# Designing a minibinder for a SnoaL-like domain

The target is a SnoaL-like domain-containing protein from a Deltaproteobacteria bacterium. Its site spans strands, loops and a helical surface, mixing accessible backbone with aromatic and charged side chains.

Target sequence: MVPARSSTREPAMKQNDTSERNKAIVRALYEAYNRRDYEAAFAHKAEDYTIEVTGTSWVSGRFQGRDYVRHELLPRVFPEGVTFRLRNLVAEGDVVMAEWENEAHRGGSVYRGRAVEVFEFDGDKIKRVRAYVDPAPQMAFFGEQPPASR

Starting 86-residue binder: SLKALIEEGEAALQLVADDPEVSGLVDNPDVNDNNVAQLRYFVNRLSKLVKKYKEDGTLSDKEIKKAEVDIKNIKDLYEDVREELS

Structure prediction before any mutation:
């Protein structure tokens, strides 16, 4: 009987599995946004997660804290929700890049945006996001100043 | 230790309170500047966590984590708001 080969470590398949896991997390995040399930949409974001949003509008800039973004920022920006259509999703190691278009209704008007979002993972948690948003429709719709209330 | 964390939290709250320009912005809910709004959120949350500790003598593991996050964010955002004022 030839003895079985010893397998003492996980090879490059483990790195590929990490990229597939990270893409699955990001895909599920957008699906959760689309069904307004914010618990699921934020489930894999680190508590100290940050997001940077390009542009010069009031929805642009650097925002800190998962709970702030979920409970304060998101309702201010998209009080009637936001729907994403994912175009491309690629990953390398701890980085996922997602290209999408989105649509949000706000006070009888419709915002339509497009972006590439870059997700940086720490383990299975999203630690940092950079959203490279098309600034022209963003500025045209949101402007520099948030609405007086809500 | 939890006591040391709360002392650090009190110091972070005091950093804001000791600066009338910054605390004036934080205390005015009509100020919607993104850094001020974020700072207000974390100041308010940490204040509640410190109050809970003083009433209950303890915090849960989740509350401890939130206090740690709040302390860091308050210090970072305080400096950002100061920079905007200068």
């Amino acid at each position: 009987m030839v003895p079985a080969r010893s397998s003492t470590r996980e090879p490059a398949m483990k790195q590929n599995d990490t990229s597939e896991r990270n893409k699955a997390i990001v895909r599920a995040l957008y699906e959760a946004y689309n069904r307004r399930d914010y618990e699921a949409a934020f489930a894999h974001k680190a508590e100290d997660y940050t997001i940077e949003v390009t542009g010069t509008s009031w929805v642009s800039g650097r925002f800190q804290g998962r709970d702030y973004v979920r409970h304060e920022l998101l309702p201010r920006v998209f009080p009637e929700g936001v729907t994403f259509r994912l175009r491309n999703l690629v990953a390398e190691g701890d980085v996922v890049m997602a290209e999408w278009e989105n649509e949000a209704h706000r006070g009888g008007s419709v915002y339509r945006g497009r972006a590439v979002e870059v997700f940086e993972f720490d383990g299975d948690k999203i630690k940092r996001v950079r959203a490279y948003v098309d600034p022209a429709p963003q500025m045209a719709f949101f402007g520099e100043q948030p609405p007086a209330s809500r | 230790s939890l006591k040391a964390l709360i002392e650090e939290g009190e110091a972070a709250l005091q950093l804001v309170a000791d600066d009338p320009e910054v605390s004036g912005l934080v205390d005015n809910p009509d100020v919607n500047d993104n850094n001020v709004a974020q700072l207000r959120y974390f100041v308010n949350r940490l204040s509640k966590l410190v109050k809970k500790y003083k009433e209950d003598g303890t915090l849960s593991d989740k509350e401890i984590k939130k206090a740690e996050v709040d302390i860091k964010n308050i210090k970072d955002l305080y400096e950002d708001v100061r920079e905007e004022l200068s």

At the outset, binder helix 3 lies against target residues including F63, Q64 and Y68, while helix 4 reaches target E47, D48 and Q64. All structures here are predicted, and the binding outcomes are computed from them, not measured. Each round tests a replacement against the parent sequence, the best design so far.

## Binder positions around target Y68 and Q64

Round 1: What does A37E do in binder helix 3?

Result: A37E is predicted to be harmless, without a gain. Like alanine, glutamate only grazes target Y68 and R76, forming no salt bridge with the arginine. The parent sequence keeps A37.

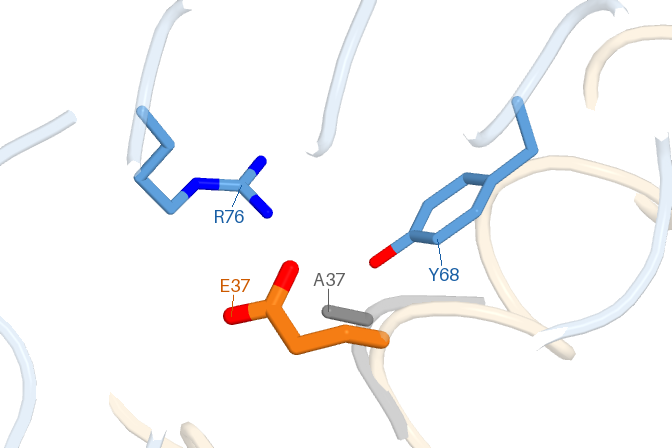
A37E beside target Y68 and R76, with the old side chain gray, the new one orange and target residues blue. Each close-up shows one of several predicted models, with close polar atoms joined by dashes; the text goes by what most predictions agree on, which may be fewer bonds.

Round 2: How does N73F fare in binder helix 4?

Result: N73F is predicted to improve binding and enters the parent sequence. Asparagine's hydrogen bond to target Q64 gives way to a ring resting against target D48, Q64 and G65. Binder K72 also gains a salt bridge with D48, so the benefit may extend beyond the new packing.

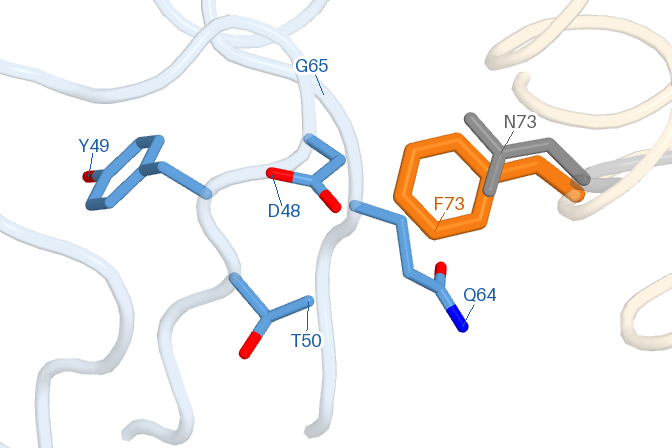
N73F with target D48, Y49, T50, Q64 and G65.

Round 3: What follows from Q38N in binder helix 3?

Result: Q38N is predicted to be tolerated, but is not carried forward. Glutamine hydrogen-bonds to the backbone of target R62 and Q64 and lies against F63 and Y68. The shorter amide loses the R62 bond and F63 contact, but keeps the Q64 backbone bond and touches Q64 and Y68. Elsewhere, binder F42 and L77 pick up target G65 and Q64 respectively, while binder V69 leaves target E47.

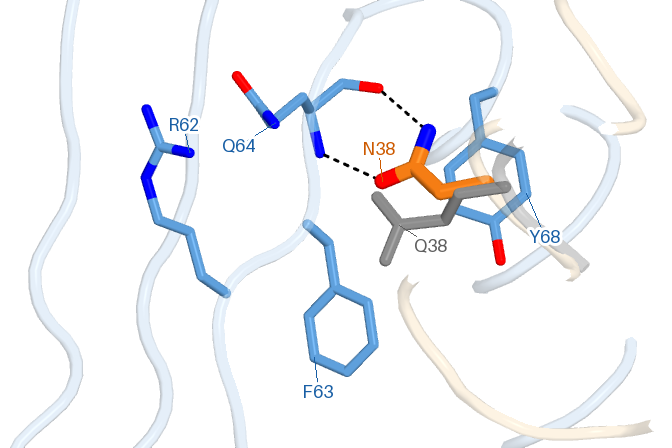
Q38N with target R62, F63, Q64 and Y68.

Round 4: What about Q38K at the same position?

Result: Q38K is predicted to impair binding severely, so Q38 stays. Lysine still meets target F63, Y68 and the R62 backbone, but its hydrogen bond to Q64 no longer goes to the backbone. Since glutamine and asparagine both make that backbone bond, its loss may be the cause, as may the added positive charge.

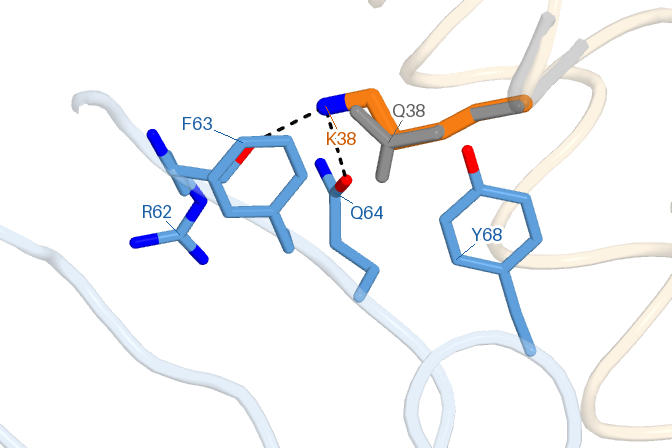
Q38K with target R62, F63, Q64 and Y68.

Round 5: How does A37L affect binder helix 3's side of the interface?

Result: A37L is predicted to be helpful and joins the parent sequence. Leucine offers more nonpolar surface, yet it only brushes target Y68 and R76, as alanine does. The contacts do not explain the gain.

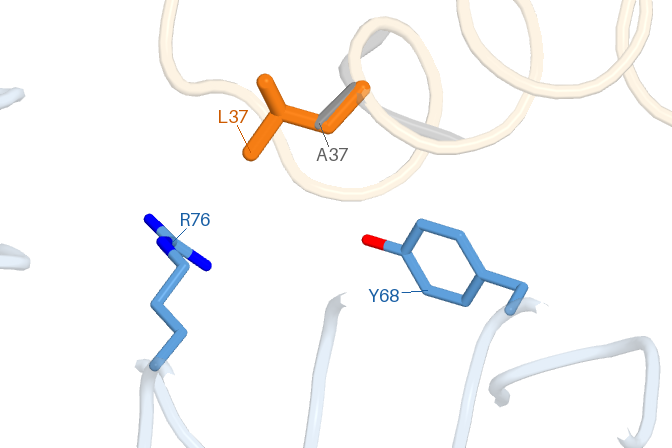
A37L beside target Y68 and R76.

## Farther along binder helix 3

Round 6: What happens with S47E?

Result: S47E is predicted to leave binding about unchanged, and S47 remains. Neither serine nor glutamate has a lasting contact with the target, which probably explains why the added charge matters little.

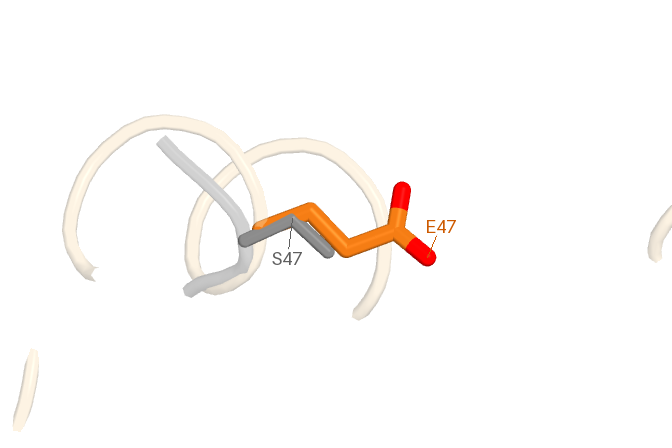
S47E, with no target residue close enough to draw.

Round 7: What is the effect of F42H?

Result: F42H is predicted to be advantageous and is carried forward. Phenylalanine rests against target Q64, whereas histidine's polar ring hydrogen-bonds to that residue's backbone. Binder K66 also gains salt bridges with target E47 and D67, while approaching the like-charged target R66. The new backbone bond is a plausible source of the benefit.

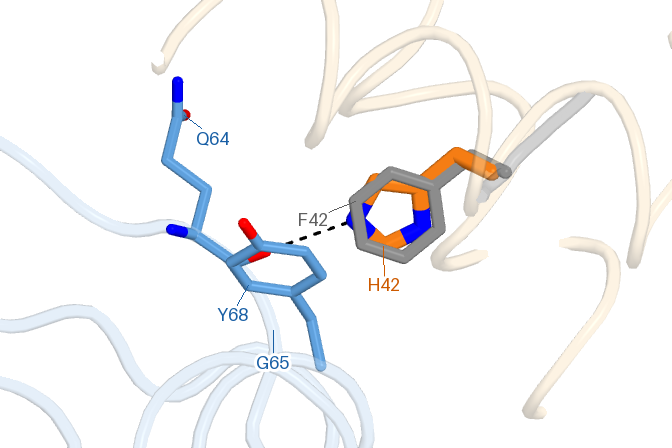
F42H with target Q64, G65 and Y68.

## The binder's aromatic contacts

Round 8: How does F73M fare in binder helix 4?

Result: F73M is predicted to be harmful, so the parent sequence keeps F73. The ring at this stage covers target D48, T50, Q64 and G65, while flexible methionine reaches just D48 and Q64. Binder K66 also loses its salt bridges and its proximity to target R66. Which of these changes matters is uncertain.

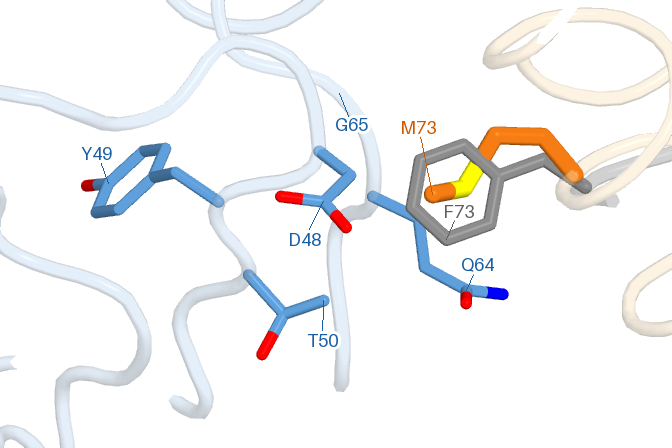
F73M with target D48, Y49, T50, Q64 and G65.

Round 9: What does Y41N do in binder helix 3?

Result: Y41N is predicted to be highly damaging and is dropped. Tyrosine lies across target D67, Y68 and E72. With asparagine, the binder cannot be placed reliably, so its new contacts are unknown. A small amide probably cannot replace the ring's broad packing surface.

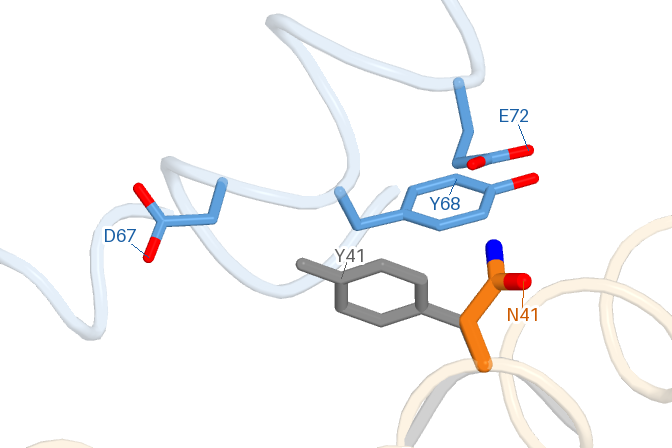
Y41N laid onto the parent sequence's pose, with target D67, Y68 and E72.

Round 10: What about Y41F at the same position?

Result: Y41F is predicted to be harmless, though Y41 stays. Phenylalanine preserves the packing against target D67, Y68 and E72, and binder L37 settles against target R76. Taken with Y41N, this suggests that the ring matters and the hydroxyl is dispensable.

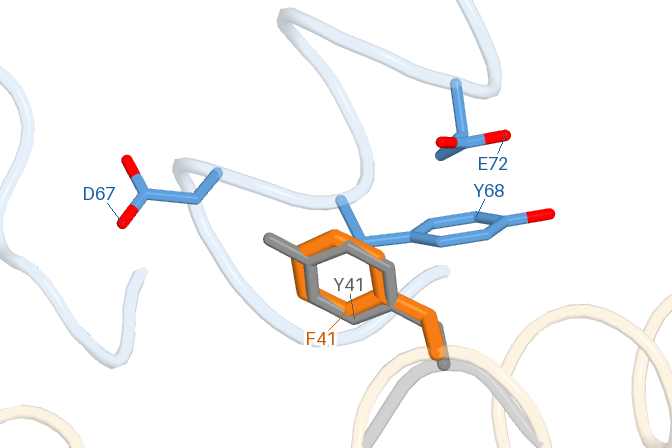
Y41F with target D67, Y68 and E72.

## Binder helix 4 and the target's acidic loop

Round 11: What follows from K66L?

Result: K66L is predicted to be tolerated, with no advantage, and is not kept. Lysine forms salt bridges with target E47 and D67, which leucine merely skims. Their loss may be offset by reduced repulsion, since the charge beside target R66 disappears and binder K72 no longer sits near target K127.

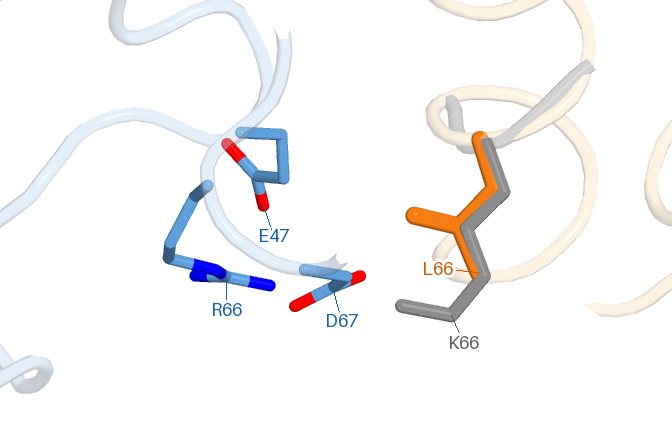
K66L with target E47, R66 and D67.

Round 12: What happens with F73V?

Result: Binding is predicted to stay about level with F73V, and F73 remains. Valine retains target Q64 but gives up D48, T50 and G65, while binder K66 moves away from target E47 and R66. Valine touches less than methionine yet fares better, so the extent of packing does not explain this position.

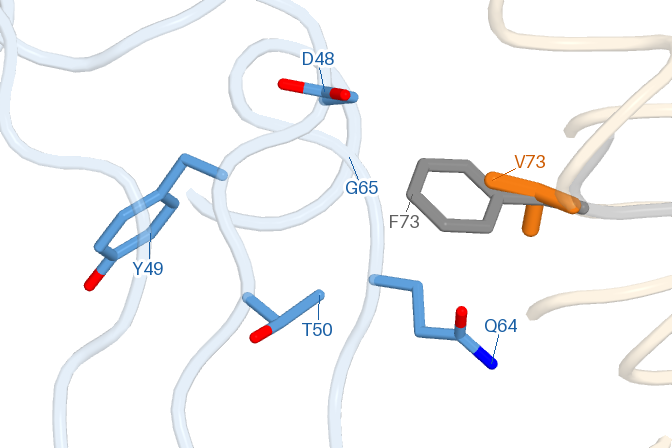
F73V with target D48, Y49, T50, Q64 and G65.

## The surface around target W58

Round 13: How does N34F fare in binder helix 3?

Result: N34F is predicted to impair binding greatly, and the parent sequence keeps N34. Asparagine hydrogen-bonds to target R76 and the W58 backbone while touching F63. Phenylalanine contacts target W58, F63, L73 and R76, and binder L77 meets target Q64, but the ring cannot supply those hydrogen bonds. The added packing apparently fails to compensate.

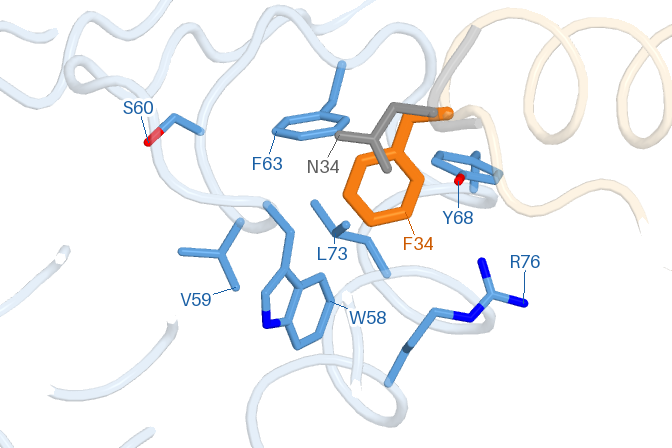
N34F with target residues including W58, F63, L73 and R76.

## Peripheral positions on binder helix 4

Round 14: What is the effect of D76E?

Result: D76E is predicted to be neutral and is not adopted. Aspartate scarcely reaches target Q64, whereas the longer glutamate forms a salt bridge with target R62. Binder L77 also gains contact with Q64. Competition from water may limit the bridge's value.

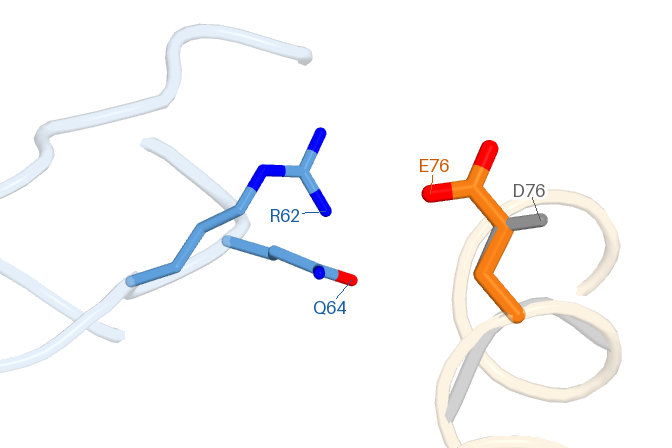
D76E with target R62 and Q64.

Round 15: What does K62Y do?

Result: K62Y is predicted to make little difference, so binder K62 stays. Neither lysine nor tyrosine engages the target consistently, which likely leaves the ring nothing to contribute. Binder L77 again meets target Q64 without evident benefit.

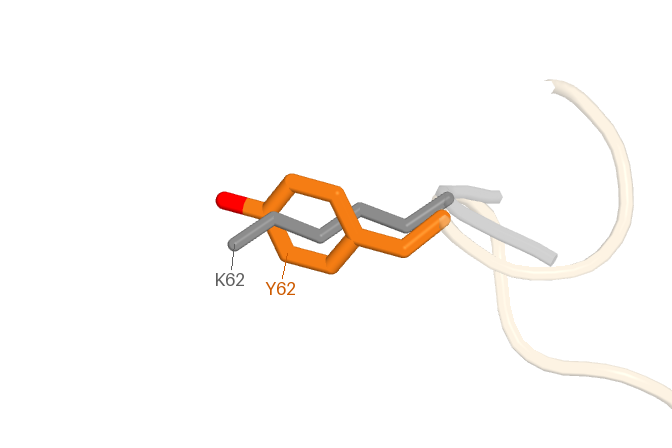
K62Y, with no target residue close enough to draw.

Round 16: What follows from D76G?

Result: D76G is predicted to be tolerated, and the parent sequence is unchanged. Glycine loses aspartate's faint contact with target Q64. As with D76E, the implication is that this side chain contributes little.

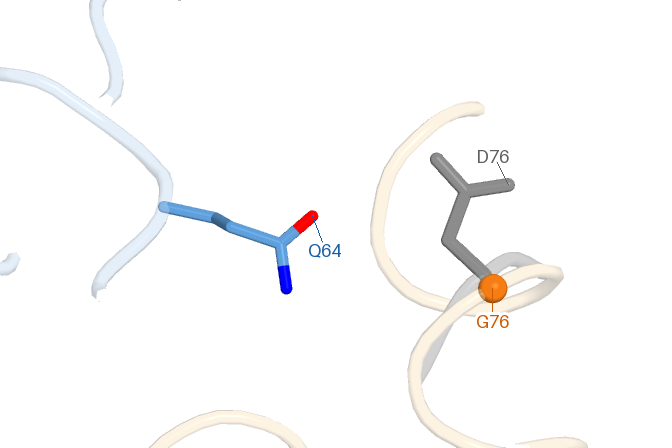
D76G beside target Q64.

## The whole interface

The best design combines N73F, A37L and F42H. It is predicted to bind far better than the starting binder, and its interface is modelled with confidence.

Final sequence: SLKALIEEGEAALQLVADDPEVSGLVDNPDVNDNNVLQLRYHVNRLSKLVKKYKEDGTLSDKEIKKAEVDIKFIKDLYEDVREELS

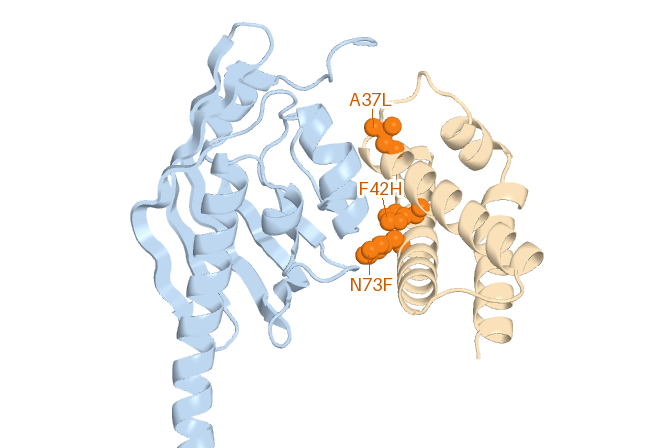
The final complex, with the target pale blue, the binder pale orange and the side chains from A37L, F42H and N73F as orange spheres.

The predictions favor polar side chains on binder helix 3 that hydrogen-bond to the target's backbone: N34 to W58, and glutamine or asparagine at 38 and histidine at 42 to Q64. They also favor tyrosine or phenylalanine at 41, against target D67, Y68 and E72, and leucine at 37, for unclear reasons.

On binder helix 4, they favor phenylalanine at 73, near target Q64, with valine about as good. Salt bridges surround this core, linking binder R45, K66, K72 and D80 to charged target residues, although removing those at 66 or adding one at 76 changes predicted binding little. Binder positions 47 and 62 accept the replacements tried.

The predictions argue most strongly against phenylalanine at binder position 34, lysine at 38 and asparagine at 41, and also against methionine at 73.